The target is an HPt domain-containing protein from bacteria.

Target sequence: MSEGNELIDMEEILEIMDNDLELINECFQDFMNEYPQMLKNIQNAILSGDAKGLDSHAHKLKGSLRYLAASKTADIASKLEYKGKTGELEGTESILETLSESCEKLKVFMNAYKS

Starting nanobody, numbered sequentially along the chain: EVQLVESGGGLVQAGGSLRLSCAASGRTDEIYRMGWFRQAPGKERTFVARIFLRYDRPYYADSVKGRFTISRDNAKNTVYLQMNSLKPEDTAIYYCAARALPGSRGLAYYWGQGTQVTVSS

The two are predicted to dock like this:
């Protein structure tokens, strides 16, 4: 029995989802389907210098990650959210690269997950 | 930081219906589920119904299944409890509750002030 995957706190997600395994699986499927477009929206905001869009799109991704108890990945998204709030877009491409890698690791975990 | 205001309580005959409302205000963007609890005189507060806001997924106590329906406004800041086929044992103060997503302090609960429902025989 695997326990304590650093990317998702399974005890916490069970608490969040009231032990509803079907809901957890639905949340995993929704995230896997949605995150690529969320990352693209963030990238487009960075490329166009759209600080408000960066703030908004990073905030949405952070919220989804918090539903999944994926706090480490949510912290990465929070850095982009903060950059959007302050308008200081320097370094955002490197942060986005790290965020994208972390989301891919989440996808691998979710595909391997057995309820 | 989150304020919940219930309304819709009152006096109703057994077999009748009432609809309770709960309006949330403040920092509502972190609220992921809302629900209803009730407290009869001299008893502990007990669960009635809750709904996960993002997935519109309702849950009910066994004592109210088939009679009560929890739902939400499309605007996402108000939840409702439709109570049908009311019985005298449904008499209680009904409290709205909300739960926030985890943060540095963990999961937080918010409670309303309550609204009285009285079901006469």
């Amino acid at each position: 029995m695997s326990e304590g995957n650093e990317l998702i706190d399974m005890e916490e997600i069970l608490e969040i989802m009231d032990n509803d395994l079907e809901l957890i699986n639905e949340c995993f499927q929704d995230f896997m389907n949605e995150y690529p477009q969320m990352l693209k929206n963030i990238q487009n905001a960075i490329l166009s210098g759209d600080a408000k869009g960066l703030d908004s799109h990073a905030h949405k991704l952070k919220g989804s990650l918090r539903y999944l108890a994926a706090s480490k990945t949510a912290d990465i998204a929070s850095k982009l959210e903060y950059k959007g709030k302050t308008g200081e877009l320097e370094g955002t491409e490197s942060i986005l690269e790290t965020l994208s890698e972390s989301c891919e690791k989440l996808k691998v975990f979710m595909n391997a997950y057995k309820s | 930081e989150v304020q919940l205001v219930e309304s819709g309580g009152g006096l109703v005959q057994a077999g009748g219906s009432l609809r309770l409302s709960c309006a949330a205000s403040g920092r509502t963007d972190e609220i992921y589920r809302m629900g209803w609890f009730r407290q009869a005189p001299g008893k502990e507060r007990t669960f009635v119904a809750r709904i996960f806001l993002r997935y519109d997924r309702p849950y009910y106590a066994d004592s109210v299944k088939g009679r009560f329906t929890i739902s939400r406004d499309n605007a996402k800041n108000t939840v409702y409890l439709q109570m049908n086929s009311l019985k005298p044992e449904d008499t209680a103060i009904y409290y709205c509750a909300a739960r926030a997503l985890p943060g540095s302090r963990g999961l937080a609960y918010y409670w309303g002030q309550g609204t009285q429902v009285t079901v006469s025989s």

Every structure and binding outcome here is a computed prediction, and none has been measured.

The first candidate carries the substitution Pro58Thr in the binder's CDR2 and is predicted to bind on par with the starting design. Neither proline nor threonine makes a lasting contact with the target here, which fits the lack of effect. The starting design remains the reference, the best design so far.

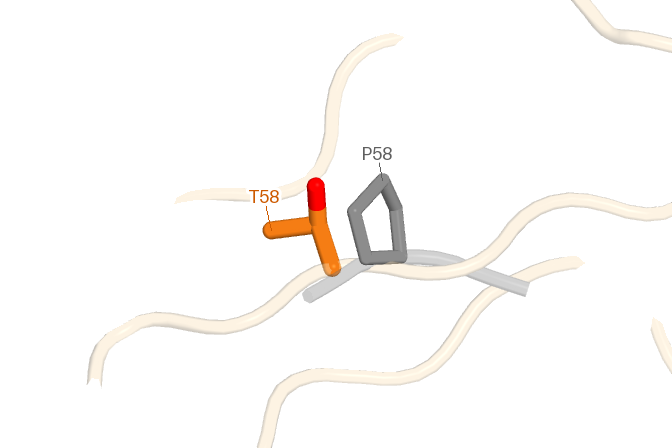
Pro58Thr, with no target residue near enough to draw; close-ups show old side chains in gray, new ones in orange and target residues in blue. Here and below, any dashes link polar atoms that lie close in one sampled model; the text goes by what most predictions agree on, which may be fewer bonds.

Once Tyr55Val in CDR2 and Ala100Ser in CDR3 are made, the binder is expected to grip the target more tightly than the reference does. Tyr55 lies against target Leu23 and Cys27, whereas valine meets Glu26, Cys27 and Asp30 on the same helix. A compact nonpolar side chain may fit this surface better than a large ring. Binder position 100 stays out of contact, but the two effects are not separated. Both substitutions are carried forward.

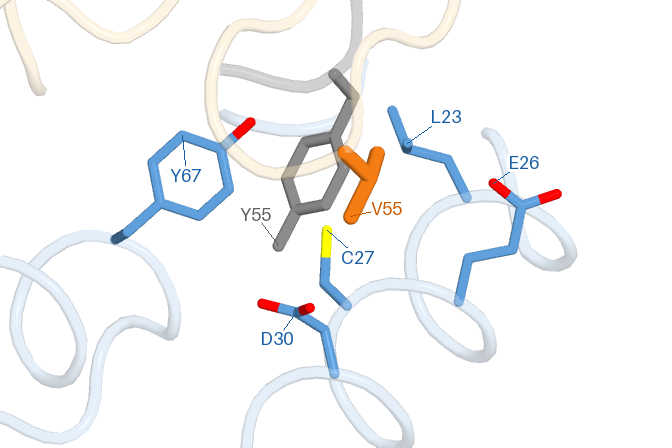
Tyr55Val beside target Leu23, Glu26, Cys27, Asp30 and Tyr67.

With Asp56Gly and Pro58Thr in place in CDR2, the binder outperforms the reference in predicted binding. Neither position engages the target before or after, so contacts do not explain the gain. Since Pro58Thr alone is neutral in the starting design, the glycine or the pairing may matter, perhaps by letting the loop bend more easily. Both join the reference.

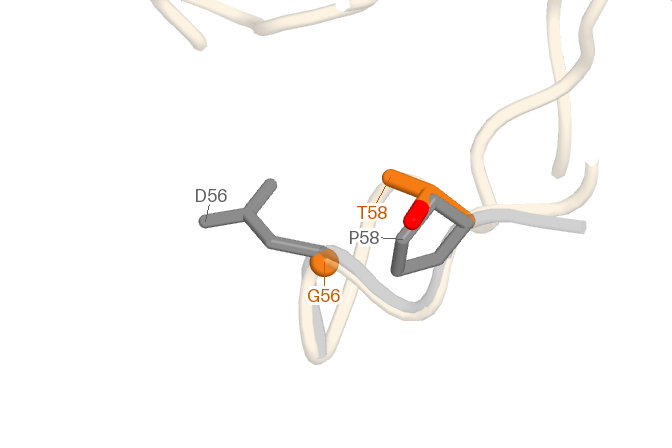
Asp56Gly and Pro58Thr, with no target residue close enough to draw.

For Tyr109Ala in CDR3, computed affinity stays about level. Neither side chain holds a target contact. Elsewhere, binder Asp29 gains a hydrogen bond to target His59, while binder Arg99 loses its salt bridge to target Glu15 and binder Pro102 leaves target Ile16. These shifts may offset one another, and the reference stands.

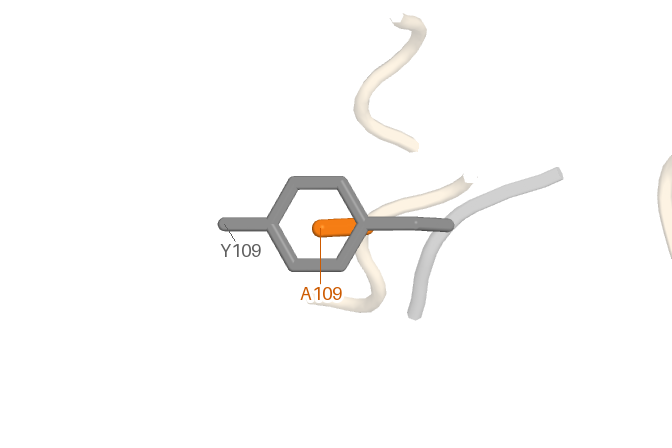
Tyr109Ala, with no target residue within drawing range.

Arg33Ala in CDR1 counts as a predicted gain in binding. The arginine forms a salt bridge with target Asp18, and alanine puts no contact in its place. In the binder's CDR3, Leu107 settles against target Glu15, while Arg99 and Pro102 release target Glu15 and Ile16, respectively. Target Asp18 has another partner in binder Arg50, so a bulky cation at position 33 may cost more in crowding than it returns. This candidate becomes the reference.

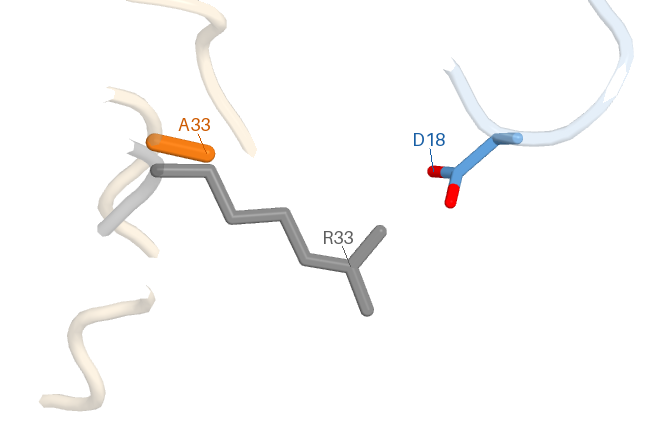
Arg33Ala beside target Asp18.

The Leu107Thr variant, altered in CDR3, is expected to bind about as well as the reference. The smaller, polar threonine gives up leucine's contact with target Glu15, and binder Asp29 loses its packing against target His59. New packing by binder Arg57 and Tyr59, against target Glu26 and Asp20 respectively, may compensate. The substitution is not adopted.

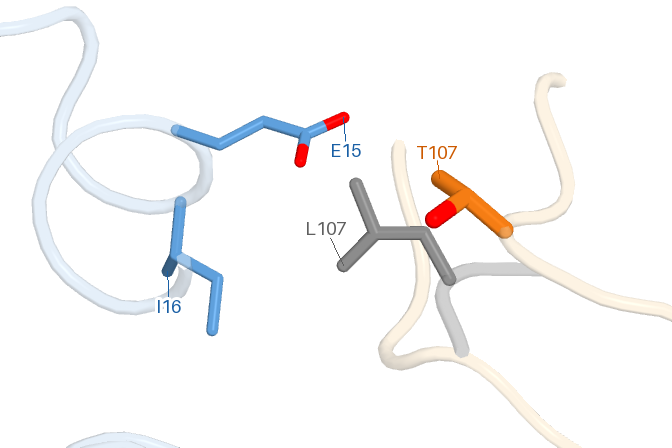
Leu107Thr beside target Glu15 and Ile16.

Once Asp29Asn and Tyr32Met are made in CDR1, the modelled grip is far looser than that of the reference. Asp29 rests against target His59 and hydrogen-bonds to it, whereas the uncharged asparagine only grazes it. Methionine retains Tyr32's packing with target Ile16 and Tyr67 but loses the hydrogen bond to the Ile16 backbone, which binder Arg99 now bonds instead. Either polar loss could be responsible, and the pair is discarded.

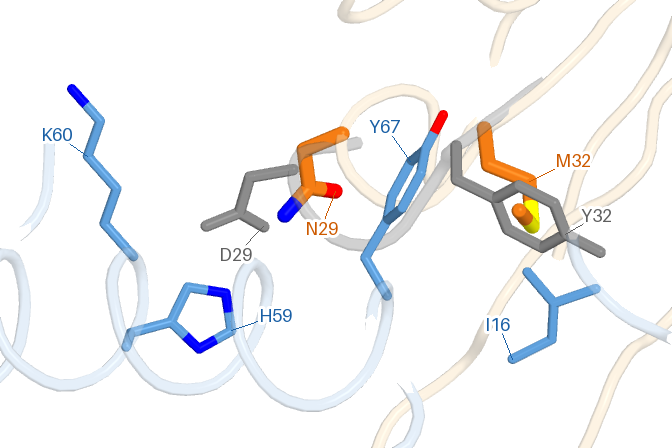
Tyr32Met and Asp29Asn with target Ile16, His59, Lys60 and Tyr67.

With Glu30Met in CDR1 and Arg54Thr in CDR2, the binder is predicted to underperform the reference. Arg54 lies along target Asp30, Ser64 and Tyr67, pairing with the aspartate's charge and hydrogen-bonding to the serine. The short threonine retains only the Tyr67 contact. Binder Glu30 has no regular partner, and methionine merely brushes target His59, Gly63 and Arg66. Losing the arginine's reach and charge is the likelier cause, though it is not isolated. Neither substitution is kept.

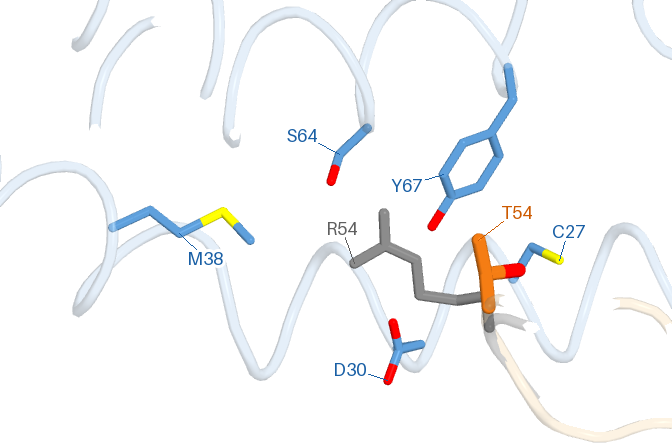
Arg54Thr amid target Cys27, Asp30, Met38, Ser64 and Tyr67.

For Val55Lys and Gly56Asp in CDR2, combined with Ser100Ala and Tyr109Arg in CDR3, computed affinity is essentially flat. Valine here touches target Cys27 and Asp30; lysine touches target Leu23 and Cys27 and forms a salt bridge with Asp30. Binder position 109 gains a salt bridge to target Glu15, while 56 and 100 remain unengaged. The backbone of binder Gly103 now bonds to target Arg66, but binder Asp29 and Arg54 lose some packing. Gains and losses may cancel, and the reference is unchanged.

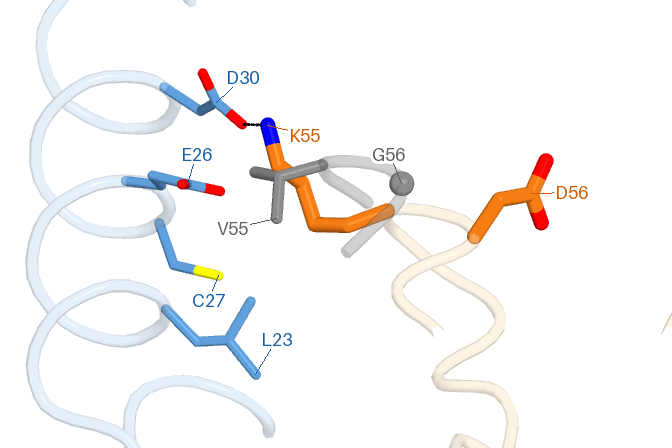
Val55Lys and Gly56Asp with target Leu23, Glu26, Cys27 and Asp30.

Ser104Pro, Leu107Thr, Ala108Tyr and Tyr109Ala, all in CDR3, together rate as a predicted improvement. None of the new residues holds on to the target, and both Ser104's backbone hydrogen bond to target Arg66 and Leu107's contact with target Glu15 disappear. Binder Arg105, however, now lies against target Glu12 and Glu15, forming a salt bridge with the latter. The benefit plausibly comes from a reshaped loop, though no single substitution can be credited. All four enter the reference.

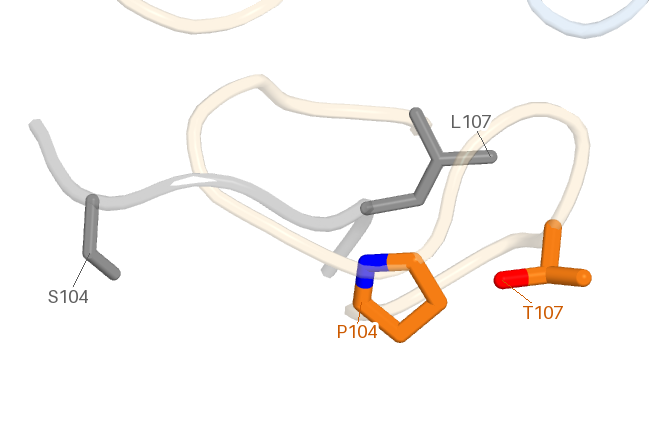
Leu107Thr and Ser104Pro, with the old binder laid onto the new pose and no target residue near enough to draw.

The variant combining Tyr32Leu, Phe52Met, Tyr59Phe and Pro102Leu, across all three CDRs, is expected to bind far more weakly than the reference. It cannot be placed reliably on the target, so its contacts are unknown. In the reference, Tyr32 covers target Ile16 and Tyr67, Phe52 covers target Met17, Asp18 and Leu23, Tyr59 hydrogen-bonds to target Asp20, and Pro102 skims target Arg66. Removing two rings and a bonding hydroxyl at once probably takes away too much support. The candidate is dropped.

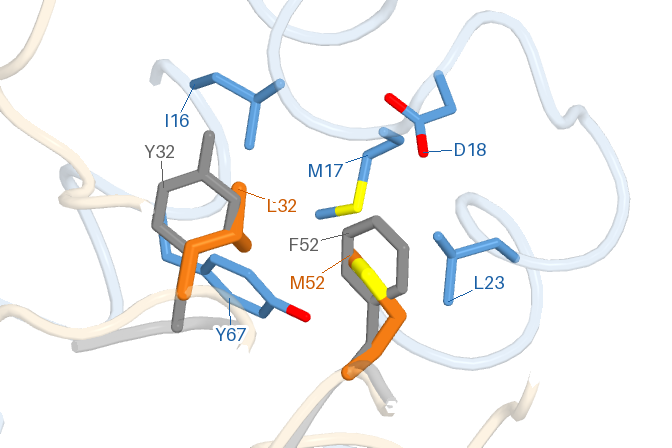
Phe52Met and Tyr32Leu laid onto the earlier design's pose, with target Ile16, Met17, Asp18, Leu23 and Tyr67.

Once Asp29Glu in CDR1 and Val55Thr in CDR2 are made, the binder is predicted to hold the target far more loosely than the reference does. Glutamate keeps the charge but, being one methylene longer, may be poorly placed: it loses the hydrogen bond to target His59 and hardly meets that residue. Threonine exchanges valine's contacts with target Glu26, Cys27 and Asp30 for Leu23. Neither is retained.

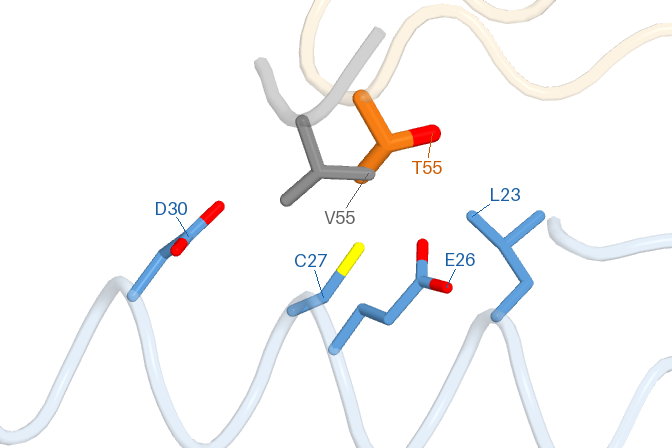
Val55Thr beside target Leu23, Glu26, Cys27 and Asp30.

With only Val55Thr in place, the binder falls short of the reference in modelled binding. Contact again moves from target Glu26, Cys27 and Asp30 to Leu23. Threonine resembles valine in shape but swaps a methyl for a hydroxyl, suggesting that this site prefers a nonpolar group. The loss is smaller than with the preceding pair, implying that Asp29Glu adds harm of its own. Valine stays.

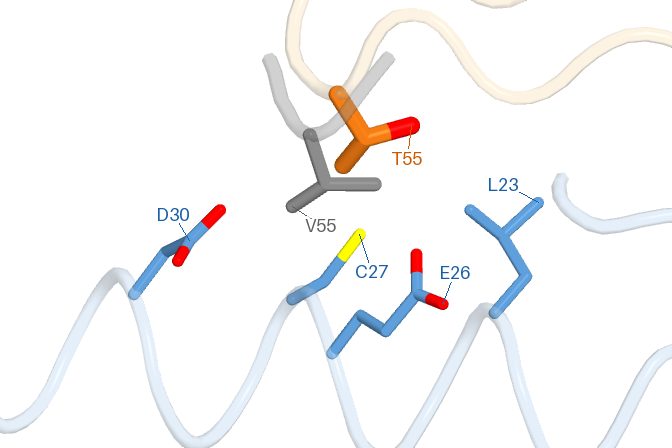
Val55Thr with target Leu23, Glu26, Cys27 and Asp30 around it.

For Phe52Tyr in CDR2 with Leu101Trp in CDR3, computed affinity goes down. Tyrosine keeps phenylalanine's packing with target Met17, Asp18 and Leu23, reaches target Tyr67, and adds hydrogen bonds to target Asp18 and the Ile16 backbone. Tryptophan abandons leucine's contact with target Ile16 for Lys62 and Arg66. The new bonds may not repay the cost of stripping water from a hydroxyl, or the lost hydrophobic contact may dominate. The pair is set aside.

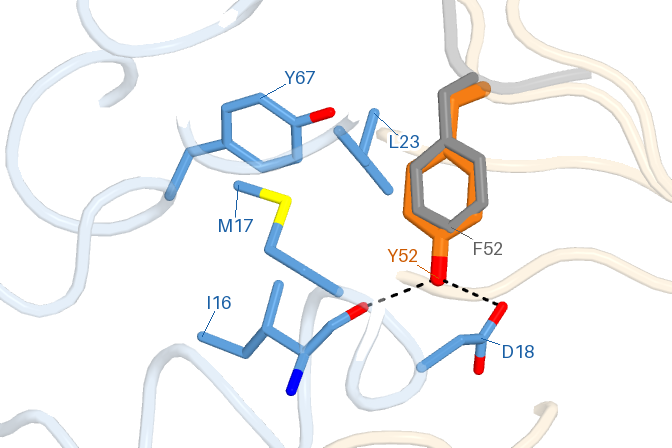
Phe52Tyr amid target Ile16, Met17, Asp18, Leu23 and Tyr67.

Val55Lys on its own counts as a predicted loss. Lysine forms a salt bridge with target Asp30 and touches Leu23, but gives up valine's contacts with target Glu26 and Cys27. Binder Asp29 also loses packing against target His59. An ion pair on a flexible side chain seems a poor trade for valine's fit, a cost that the other substitutions may mask in the earlier lysine candidate. The reference holds.

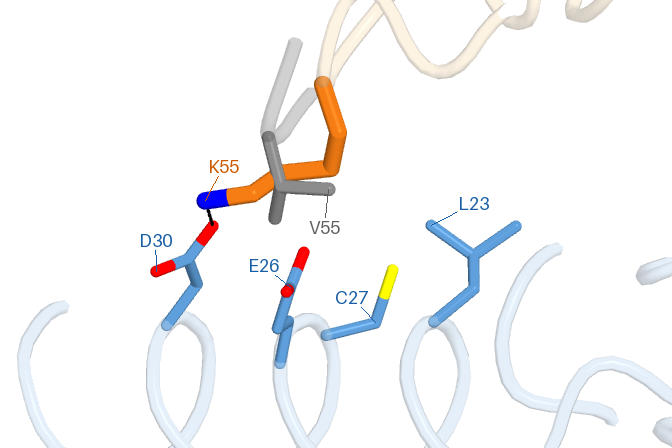
Val55Lys beside target Leu23, Glu26, Cys27 and Asp30.

The Arg105Gly variant, altered in CDR3, is predicted to bind on par with the reference. Arginine stretches across target Glu12, Glu15 and Ile16, with a salt bridge to Glu15, while glycine scarcely reaches the latter two. A new backbone-to-backbone hydrogen bond between binder Gly106 and target Glu15 may make up the difference. The arginine thus appears dispensable, though the reference keeps it.

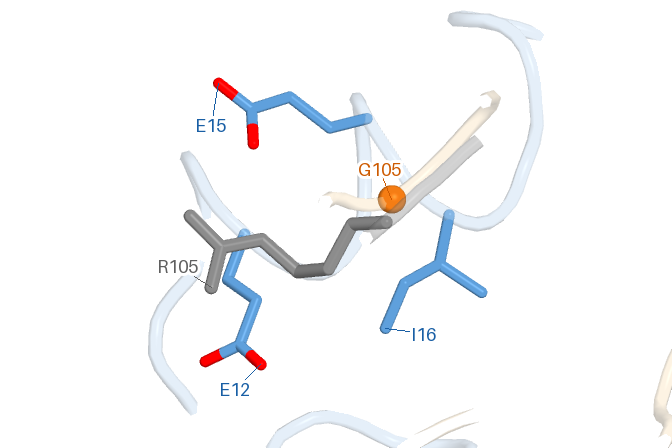
Arg105Gly beside target Glu12, Glu15 and Ile16.

Once Asp29Tyr in CDR1 and Val55Tyr in CDR2 are made, the expected grip is far looser than that of the reference. Tyr29 loses aspartate's hydrogen bond and makes only glancing contact with target His59. Tyr55 keeps target Cys27 and Asp30, hydrogen-bonding to the latter, but loses Glu26. Binder Arg54 gains a salt bridge to target Glu34. The result echoes the other candidates altered at position 29, although bulk at 55 may contribute. Both substitutions are rejected.

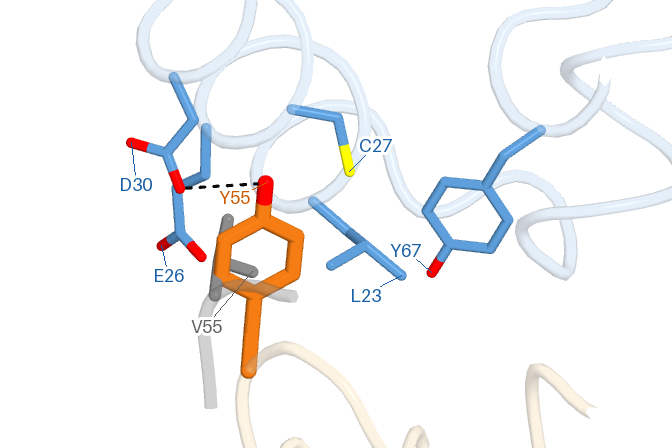
Val55Tyr with target Leu23, Glu26, Cys27, Asp30 and Tyr67.

With Tyr59Arg in CDR2 and Arg99Asn in CDR3, the binder trails the reference in predicted binding. Arg59 replaces tyrosine's hydrogen bond to target Asp20 with a salt bridge and also bonds to the backbone of target Asp18, while binder Arg57 gains packing against target Asp20. However, Asn99 forfeits arginine's salt bridge to target Asp18, and binder Arg54 loses its hydrogen bond to target Ser64. These losses apparently outweigh the gains, and the pair is not kept.

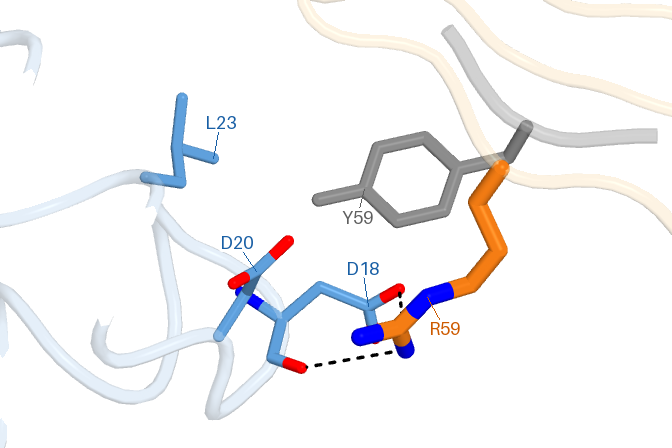
Tyr59Arg beside target Asp18, Asp20 and Leu23.

The best design overall carries Arg33Ala, Tyr55Val, Asp56Gly, Pro58Thr, Ala100Ser, Ser104Pro, Leu107Thr, Ala108Tyr and Tyr109Ala. Its interface is modelled with confidence, and it is predicted to bind far better than the starting nanobody.

Final sequence: EVQLVESGGGLVQAGGSLRLSCAASGRTDEIYAMGWFRQAPGKERTFVARIFLRVGRTYYADSVKGRFTISRDNAKNTVYLQMNSLKPEDTAIYYCAARSLPGPRGTYAYWGQGTQVTVSS

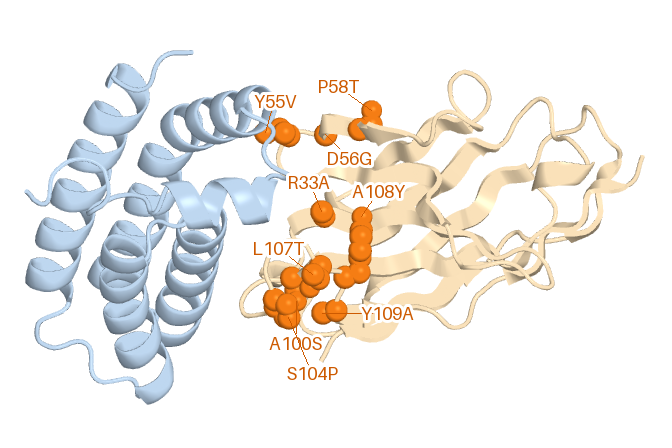
The final complex, with the target pale blue, the binder pale orange and side chains that differ from the start as orange spheres.

The predictions favor a binder that meets this acidic surface with well-placed arginines and covers its nonpolar patches with hydrophobic side chains. Binder Arg50 and Arg99 pair with target Asp18, Arg57 with target Asp20, Glu22 and Glu26, and Arg54 with target Asp30 while bonding to Ser64. The rings of binder Tyr32 and Phe52, joined by Leu101, cover target Ile16, Met17, Leu23 and Tyr67, and binder Tyr59 hydrogen-bonds to target Asp20. Binder position 55 does best with a small, nonpolar valine against target Cys27, and position 29 with an aspartate facing target His59. Away from direct contact, the predictions prefer alanine to arginine at binder position 33 and reward some combined changes in CDR2 and CDR3.

They disfavor threonine or lysine at binder position 55, combinations that replace Asp29 or Arg54, and removing the rings at 32 and 52 together. An extra salt bridge or hydrogen bond is no assurance of better predicted binding, particularly when it comes at the expense of an existing close fit.